Questions and answers on a designed antibody Fv against an Arm DNA-binding domain-containing protein from Bacteroidota

The target is an Arm DNA-binding domain-containing protein from Bacteroidota.

Target sequence: MMKSNQTLAILFWHRKSRVNKNGYAPIICRITIDGLEDEFWTAKKVHIDEWDIEDKRAVKGKDFKTVDSALDTIRVNLDAYFLVLRTQY

Starting binder, an antibody Fv: VH: QVQLEQSGAEVKKPGSSVKVSCKASGPTVTDDAISWVRQAPGQGLEWMGRILIYRGLANYAQKFQGRVTFTADKSTATSYMELRSLKSEDTAVYYCARHIRGPDREAMDVWGLGTTVTVSS VL: DIVMTQSPLSLPVIPGEPASISCRSSQSLLNPFGYTRLDWYLQKPGQSPQLLIYLVSNRFSGVPDRFSGSGSGTDFTLTISRVEAEDVGVYYCLQGGLFGRYTFGGGTKLEIK

Modelled complex:
């Protein structure tokens, strides 16, 4: 089994280069498998003061639990999606 | 107001290589991507691949895997497509196109004028 | 690779009348993030392609509101509510699958009758 060639890596990061006038920036999901990489918008934005760079989670703010729950759901969906692809090959 | 300026037309012999340049002028965002798309005479559009400029990472269409290489020079805002082992069926207009990869669009919004590559013996 | 099939191949229309172009994919284009990378492009005679619609239904800046996109799953439609002479050209759908592996449809040539 070649773990590095079959392991889906998922990274959430805060694109502060795209901060809007209200201080909110989009959360991006990067996916990597077998040296192939793509990035997708999670449909979530958080304030630049309300993203934990080290833990890669929303913190503070009144909606942070809703945001973090959405990121968890994306991770589950991606893991399931790529698991199905592996069982076909 | 981003514009993509492509290098001039080329005439090549079978078996050789071609390298087409695509220079962005105007405001750019470092997290943009560049796709390369070709169109043979009288035919439709064919996607060749895409490079993520800030990562330096390219994804190629399976048909071109092993024959094409994309590179980018951030300091000059120029991207390159090199197609090797040319055949007569590689005769086409080659376009570069920018993807604005933002929260609400991921489409090719700016296109170059195209570079005609003719492969003839 | 995902195959994109457009219909019709040629679409003659009378100015002022509506037009509809279909694009069908060989598999669902819904991604794990809950949206679909499906765009529409127009290539006018002698020109580079230009973006019309992105992410199924969003009009690109400067595109007239007579253009609209719809669909989901495997079936997508570009609609022009009232065709004008400047709309002639070849229309392409494009899917942008995971890892930026894109596929164009074969094109639909819109002509004034």
């Amino acid at each position: 089994m070649m773990k590095s060639n079959q392991t889906l890596a998922i990274l959430f990061w805060h694109r502060k280069s795209r901060v809007n006038k209200n201080g909110y920036a989009p959360i991006i999901c990067r996916i990597t498998i077998d040296g192939l990489e793509d990035e997708f918008w999670t449909a979530k934005k958080v304030h630049i003061d309300e993203w934990d760079i080290e833990d890669k989670r929303a913190v503070k703010g009144k909606d942070f639990k809703t945001v973090d729950s959405a990121l968890d759901t994306i991770r589950v969906n991606l893991d399931a999606y790529f698991l199905v692809l592996r069982t076909q090959y | 107001q981003v514009q993509l300026e492509q290098s001039g037309a080329e005439v090549k012999k079978p078996g050789s290589s071609v390298k087409v340049s695509c220079k962005a002028s105007g405001p750019t965002v470092t997290d943009d991507a560049i796709s390369w798309v070709r169109q043979a005479p009288g035919q439709g559009l064919e996607w060749m691949g895409r490079i993520l400029i800030y990562r330096g990472l390219a994804n190629y269409a399976q048909k071109f895997q092993g024959r094409v290489t994309f590179t980018a020079d951030k300091s000059t805002a120029t991207s390159y497509m090199e197609l090797r082992s040319l055949k007569s069926e590689d005769t086409a207009v080659y376009y570069c196109a920018r993807h604005i990869r933002g929260p609400d669009r991921e489409a090719m919004d700016v296109w170059g004028l195209g570079t005609t590559v003719t492969v003839s013996s | 690779d995902i195959v994109m099939t457009q219909s019709p191949l040629s679409l003659p229309v009378i100015p002022g009348e509506p037009a509809s172009i279909s694009c069908r994919s060989s598999q669902s284009l819904l991604n794990p993030f809950g949206y679909t990378r499906l765009d529409w492009y127009l290539q006018k005679p002698g020109q580079s392609p230009q973006l019309l619609i992105y992410l199924v239904s969003n009009r690109f800046s400067g595109v007239p509101d007579r253009f609209s996109g719809s669909g989901s799953g495997t079936d997508f439609t570009l609609t022009i509510s009232r065709v004008e002479a400047e709309d002639v050209g070849v229309y392409y759908c494009l899917q942008g699958g995971l890892f930026g592996r894109y596929t164009f449809g074969g094109g639909t040539k819109l002509e004034i009758k």

Every structure and outcome here is computed, not measured: a structure prediction model scores each interface, and its score decides how an effect on binding is called. H: and L: mark the binder's heavy and light chains, numbered sequentially; residues without a prefix belong to the target.

Q: In the first round, two arginines are replaced: H:R50N in CDR-H2 and L:R37Y in CDR-L1. Both arginines form salt bridges with D38. What happens?

A: The pair is predicted to bind more weakly, so the starting design remains the working design. H:N50 and L:Y37 have no steady target contact. L:R37 also gives up a side-chain hydrogen bond to the backbone of E39 and its packing on F40. The likely reason is that neither new side chain carries the positive charge that suits D38.

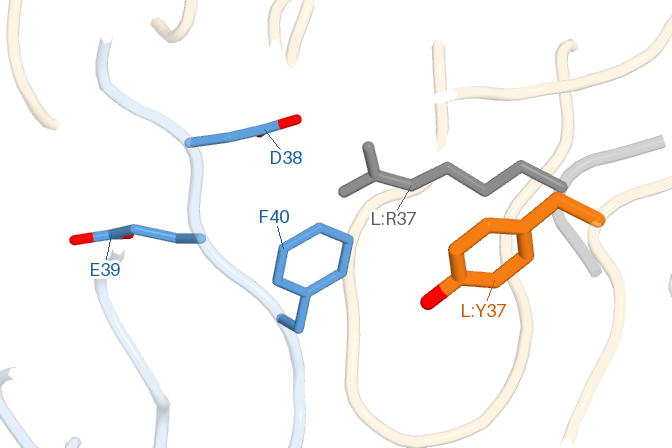
L:R37Y near target D38, E39 and F40, with the old side chain in gray, the new one in orange and the target's residues in blue. Each close-up shows one of several predicted models, with close polar atoms joined by dashes; the text goes by what most predictions agree on, which may be fewer bonds.

Q: What if H:R50N is combined with H:R101H and H:G102W in CDR-H3, and L:P32Q in CDR-L1?

A: This round is also predicted to bind more weakly, and none of the four is kept. H:N50 again loses D38, and H:H101 loses a backbone hydrogen bond to R15. H:W102 does pack on R15 and R18, where glycine made only slight contact, and L:Q32 still packs on L78 and Y81. The lost charge pair at D38 probably contributes, though four substitutions can't be separated.

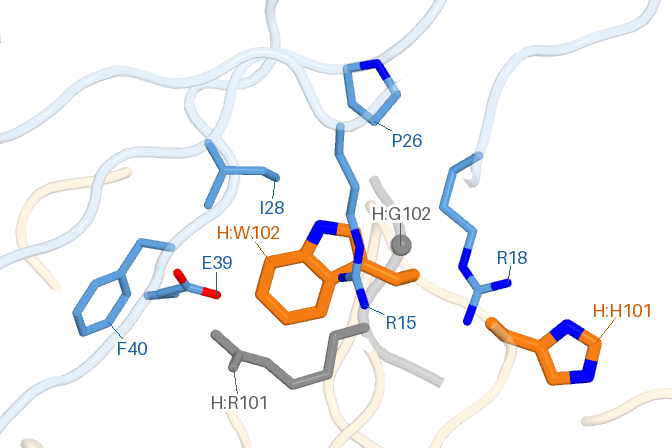
H:R101H and H:G102W near target R15, R18, P26, I28, E39 and F40, with the old binder laid onto the new pose.

Q: H:R55 in CDR-H2 forms a salt bridge with E37 but sits close to the like-charged R30. How does H:R55Y fare, together with L:R37T?

A: It is predicted to bind more weakly than the working design, which stands. H:Y55 gains a hydrogen bond to R30 and packs on R30 and E39, but its salt bridge with E37 is gone. L:T37 keeps none of the arginine's contacts, and the pose shifts. Losing two positive partners for acidic residues may outweigh the new tyrosine contacts.

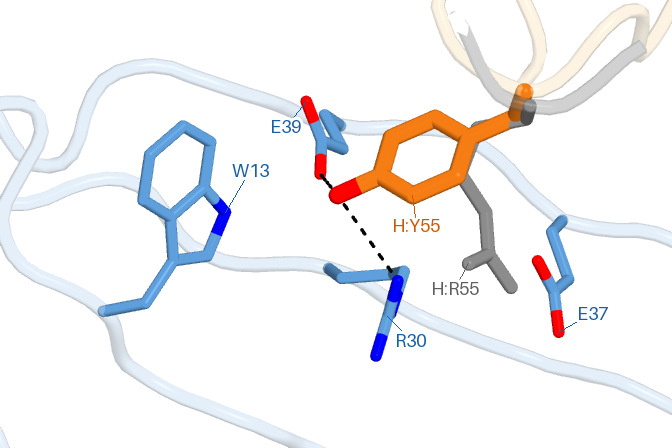
H:R55Y near target W13, R30, E37 and E39.

Q: What do H:R50L and L:R37S do, one placing a greasy side chain and the other a small polar one where arginines met D38?

A: Predicted binding is weaker here too, and the working design is unchanged. Neither new residue has a steady target contact. The pose shifts: H:R55 gains a salt bridge with E39, while H:P103 loses its packing on P26 and W41. As with the other uncharged replacements, the missing charge opposite D38 is a plausible cause.

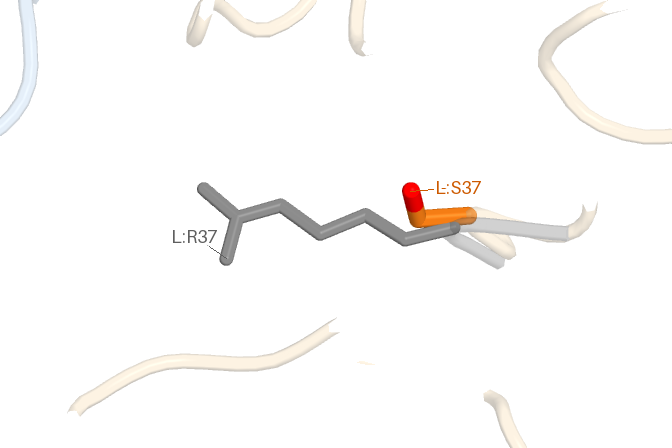
L:R37S, with the old binder laid onto the new pose and no target residue close enough to be drawn.

Q: Next come H:Y54N in CDR-H2, H:P103T in CDR-H3, L:Y35F in CDR-L1 and L:L98F in CDR-L3. What is their combined effect?

A: The design is predicted to bind about as tightly as before, so the four are not carried forward. H:N54 loses the hydrogen bond to E39, and H:T103 keeps only slight contact with R15 and W41. L:F35 still packs on F40. L:F98 packs on I31, F40 and Y81, giving up F82 but gaining I31. Retained greasy contact on the light chain may balance the heavy-chain losses.

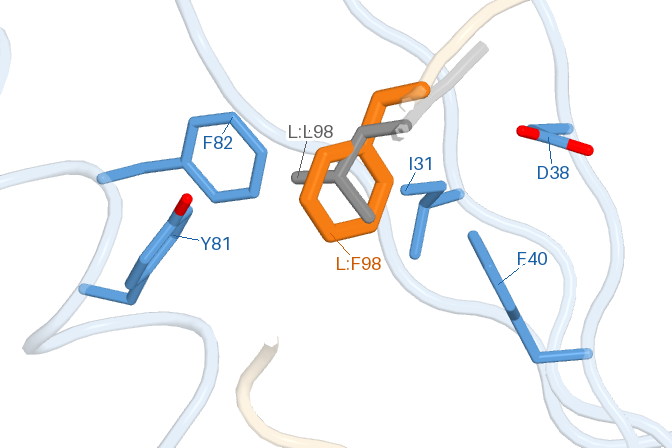
L:L98F near target I31, D38, F40, Y81 and F82.

Q: H:L57 in CDR-H2 packs on E37, and L:G100 in CDR-L3 makes a backbone hydrogen bond to D38. What do H:L57W and L:G100K change?

A: Predicted binding is about the same, and the working design stays as it was. H:W57 packs on L36 instead of E37. L:K100 replaces the backbone bond with packing and a salt bridge to D38. That positive charge suits D38, but two arginines already meet this residue, so a third partner may add little.

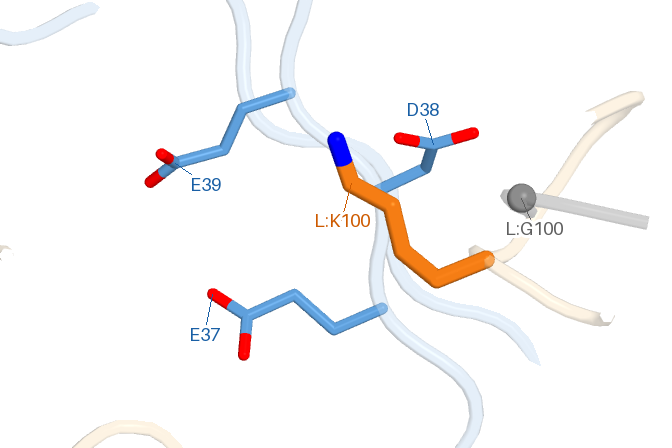
L:G100K near target E37, D38 and E39.

Q: H:L52 in CDR-H2 and H:D104 in CDR-H3 only lightly touch E37 and W41. What follows from H:L52Y and H:D104N?

A: The pair is predicted to bind more weakly and is dropped. H:N104 gains a side-chain hydrogen bond to the backbone of W41, but H:Y52 has no steady contact. Nearby, H:R101 loses its backbone bond to R15, and H:P103 loses its packing on P26. One new hydrogen bond may not repay those losses.

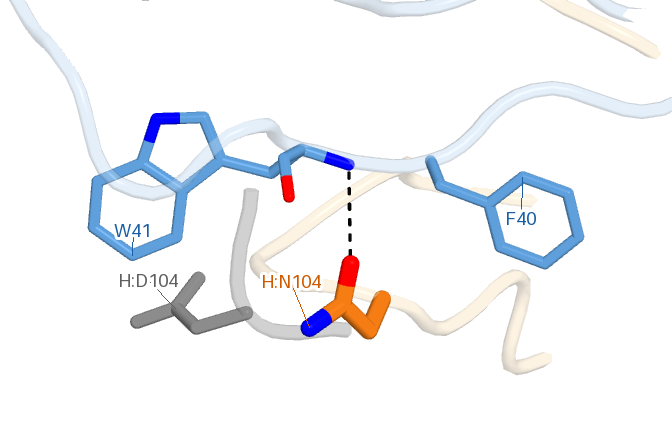
H:D104N near target F40 and W41, with the old binder laid onto the new pose.

Q: What if more positive charge is added, with H:N59R in CDR-H2 and L:P32K in CDR-L1?

A: Binding is predicted to be weaker, and the working design is retained. H:N59's side-chain hydrogen bond to the backbone of E37 disappears, leaving H:R59 only lightly against L36. L:K32 still packs on Y81 but no longer on L78. L:R37 and L:L98 also lose their packing on F40. A charged lysine is probably a poor match for the greasy side of L78.

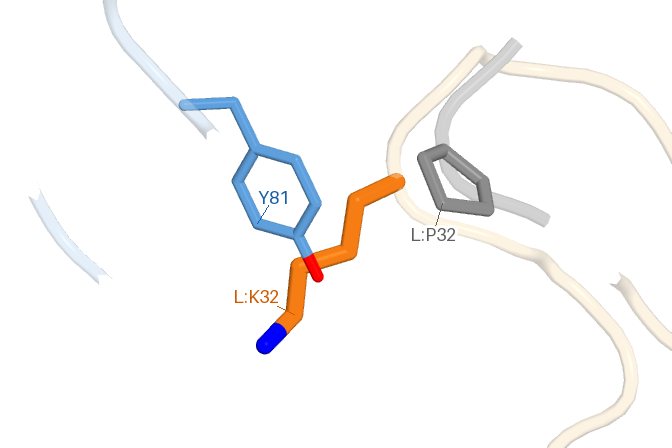
L:P32K near target Y81, with the old binder laid onto the new pose.

Q: How does the working design respond to L:R37H in CDR-L1 and L:F99I in CDR-L3?

A: It is predicted to bind with about the same strength, and neither substitution is adopted. L:H37 loses all of the arginine's contacts. L:I99 keeps most of the phenylalanine's packing and its backbone hydrogen bond to D38, but loses F82. Elsewhere, H:R55 gains a salt bridge with E39, which may help offset the missing charge at L:37.

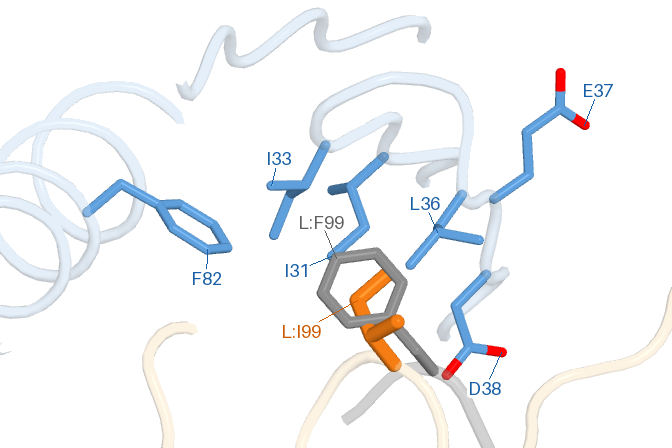
L:F99I near target I31, I33, L36, E37, D38 and F82.

Q: H:R101 and H:G102, in CDR-H3, lie near the positively charged R15 and R18. What do H:R101E and H:G102D do?

A: Together they are predicted to bind more tightly, and both enter the working design. H:D102 forms a salt bridge with K45, while the backbone hydrogen bond at H:101 moves from R15 to R18. H:R55 also gains a salt bridge with E39, although L:R37 loses its contacts with D38, E39 and F40. Acidic side chains plausibly suit this basic part of the target better than arginine or glycine.

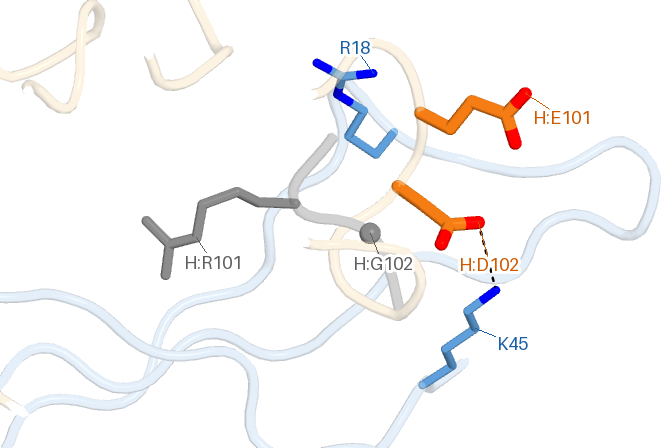
H:R101E and H:G102D near target R18 and K45, with the old binder laid onto the new pose.

Q: Starting from that design, what happens with H:H99D, H:P103V and H:R105G in CDR-H3, plus L:L98I in CDR-L3?

A: This round is predicted to bind more tightly again, and all four are carried forward. H:V103 packs on R18 rather than W41, H:G105 lightly touches W41, and H:D99 has no steady contact. L:I98 keeps Y81 but loses F40. Elsewhere, H:E101 now packs on W41 and H:D102 on R15. The contacts show a rearrangement rather than a clear cause, and no single substitution can be credited.

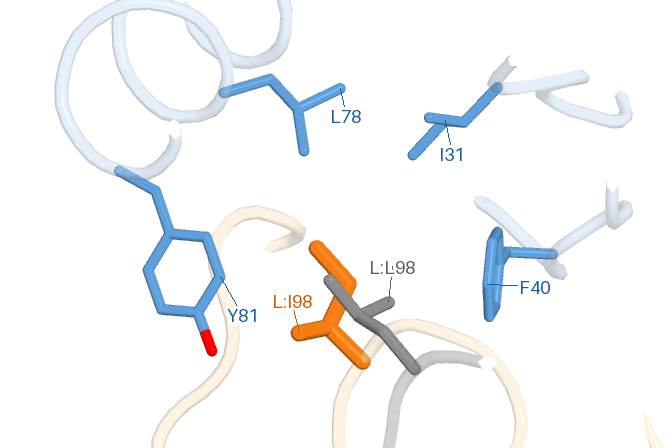
L:L98I near target I31, F40, L78 and Y81.

Q: L:P32 now packs on N77, L78 and Y81 and makes a backbone hydrogen bond to N77. What do L:P32T and H:L57F do?

A: They are predicted to bind far more weakly, and the working design keeps its proline and leucine. H:F57 actually packs more widely, on G35, L36 and E37. L:T32, however, only grazes N77 and L78, and H:R55 loses its salt bridge with E39. The smaller greasy surface at L:32 may contribute, but the two substitutions are not separated.

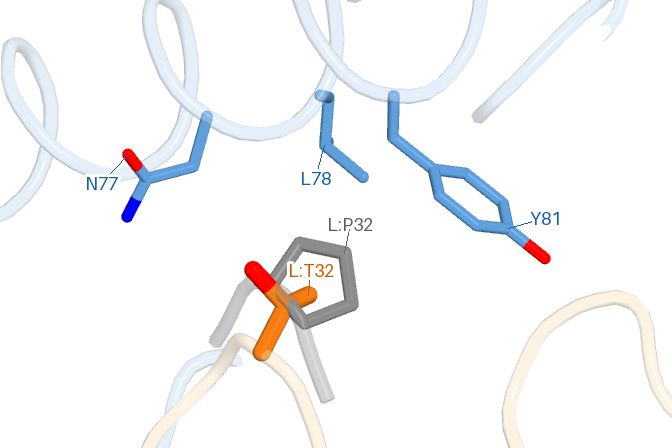
L:P32T near target N77, L78 and Y81.

Q: H:Y54 now packs on W13, R15 and E39 and hydrogen-bonds to E39, while H:R55 forms a salt bridge with E39. What if the round makes H:Y54S, H:R55N and H:N59Q in CDR-H2, and H:D104N in CDR-H3?

A: The result is predicted to bind far more weakly, and all four are set aside. H:S54 and H:N55 have no steady contact. H:Q59 still packs on D38 but loses the hydrogen bond to the backbone of E37, and H:N104 loses a salt bridge with K45. Small or uncharged side chains probably cannot replace the lost aromatic surface and charge pairs.

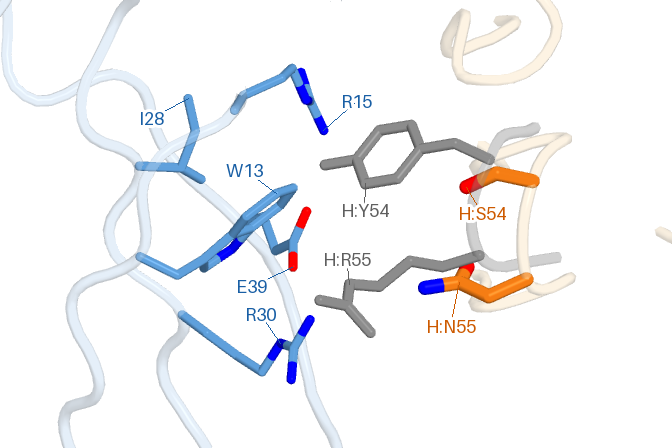
H:Y54S and H:R55N near target W13, R15, I28, R30 and E39.

Q: L:F33 in CDR-L1 packs on C29, F40, T42, I74 and L78. What is the effect of L:F33W with H:D104H?

A: This pair is predicted to bind far more weakly and is not kept. The model no longer places either new residue with confidence, so there are no new contacts to compare. Tryptophan may be too large for the spot that phenylalanine fills, but H:D104H also removes the negative charge facing K45.

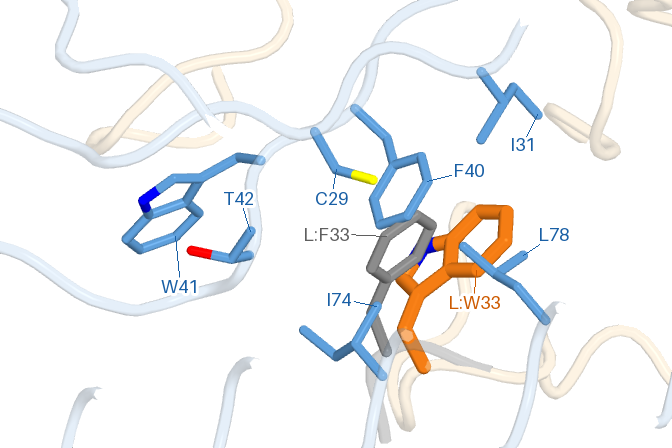
L:F33W near target C29, I31, F40, W41, T42, I74 and L78.

Q: What if a hydroxyl is added at one CDR-L1 position and removed at another, with L:F33Y and L:Y35F?

A: Binding is predicted to be far weaker, and the working design stays put. Before the change, L:Y35 makes a side-chain hydrogen bond to the backbone of W41 and packs on W41 and A43; afterward, neither residue has a confident placement. The added hydroxyl may suit the greasy surroundings of L:33 badly, while L:F35 cannot make the old hydrogen bond.

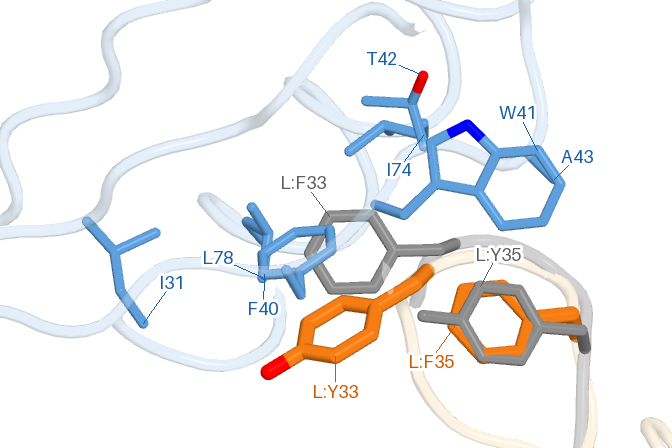
L:F33Y and L:Y35F near target I31, F40, W41, T42, A43, I74 and L78.

Q: Two loop glycines change next: H:G56D in CDR-H2 and L:G100P in CDR-L3. Neither glycine has more than slight target contact. What results?

A: The pair is predicted to bind more tightly, and both join the working design. Neither new side chain has a steady target contact. The gains appear elsewhere: H:D31 forms a salt bridge with R18, L:F99 makes a backbone hydrogen bond to Y81, and L:R101 makes a side-chain hydrogen bond to the backbone of E39. The rigidity of proline might help hold its loop, but the contacts do not prove it.

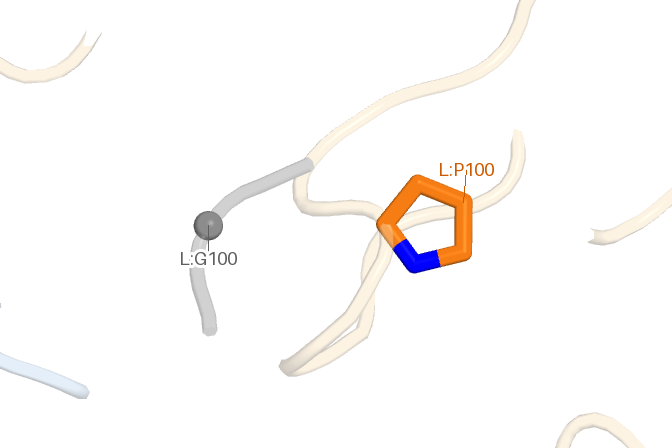
L:G100P, with the old binder laid onto the new pose and no target residue close enough to be drawn.

Q: How do H:L52I and H:Y54N in CDR-H2 fare with H:G105F and H:A107S in CDR-H3?

A: The round is predicted to bind more weakly, and the working design is unchanged. H:I52 still packs on E39 and H:F105 gains packing on R18, but H:N54 loses W13, R15 and E39. H:D31 also gives up its salt bridge with R18, though H:D32 gains one with R15. Losing tyrosine's broad aromatic surface is a likely contributor.

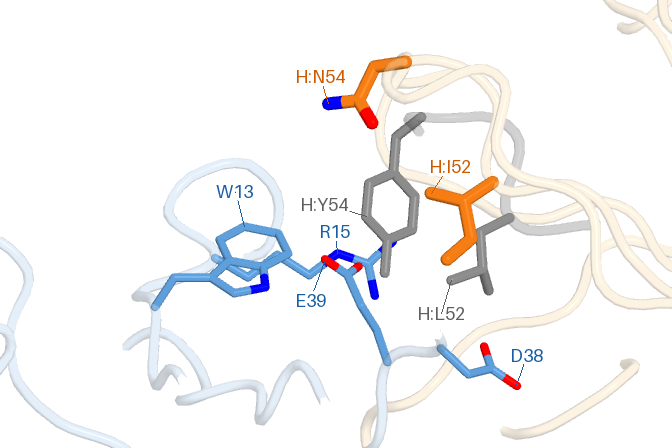
H:Y54N and H:L52I near target W13, R15, D38 and E39.

Q: Which design is best overall?

A: It is the one formed by adding H:G56D and L:G100P, and it is predicted to bind far more tightly than the starting design.

Best design: VH: QVQLEQSGAEVKKPGSSVKVSCKASGPTVTDDAISWVRQAPGQGLEWMGRILIYRDLANYAQKFQGRVTFTADKSTATSYMELRSLKSEDTAVYYCARDIEDVDGEAMDVWGLGTTVTVSS VL: DIVMTQSPLSLPVIPGEPASISCRSSQSLLNPFGYTRLDWYLQKPGQSPQLLIYLVSNRFSGVPDRFSGSGSGTDFTLTISRVEAEDVGVYYCLQGGIFPRYTFGGGTKLEIK

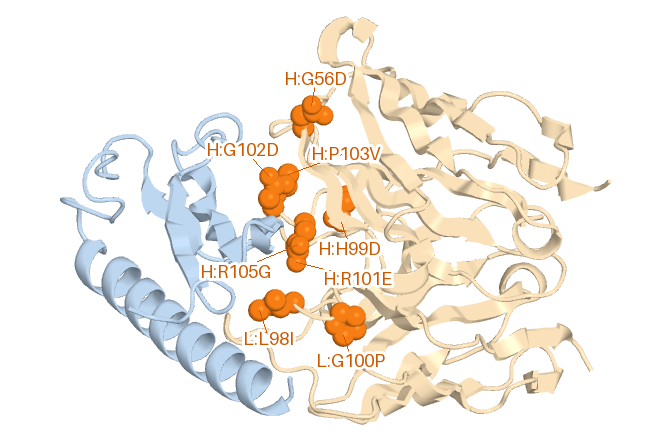
The whole final complex, with the target in pale blue, the binder in pale orange and the side chains that differ from the start as orange spheres.

Q: What does this target want from a binder?

A: The predictions favor matching its charges on the heavy chain and its greasy surface on the light chain. Acidic residues at H:31, H:32, H:102 and H:104 face R15, R18 and K45. Arginines at H:50 and H:55 face D38 and the neighboring acids E37 and E39; every uncharged replacement tried there came in a weaker round. H:Y54 adds aromatic packing on W13 and R15, and H:N59 a hydrogen bond to the backbone of E37.

On the light chain, the predictions favor proline at L:32, phenylalanine at L:33 and tyrosine at L:35, against N77, L78, F40 and W41. Position L:98 accepts leucine, phenylalanine or isoleucine. L:R37 matters less clearly: it loses its contacts in an improved design, and L:R101 finally meets D38 and E39.

What to avoid is losing charge at H:50 or H:55, putting lysine or threonine at L:32, and altering L:33. Most of these substitutions were tried in company, so the blame for any one remains tentative.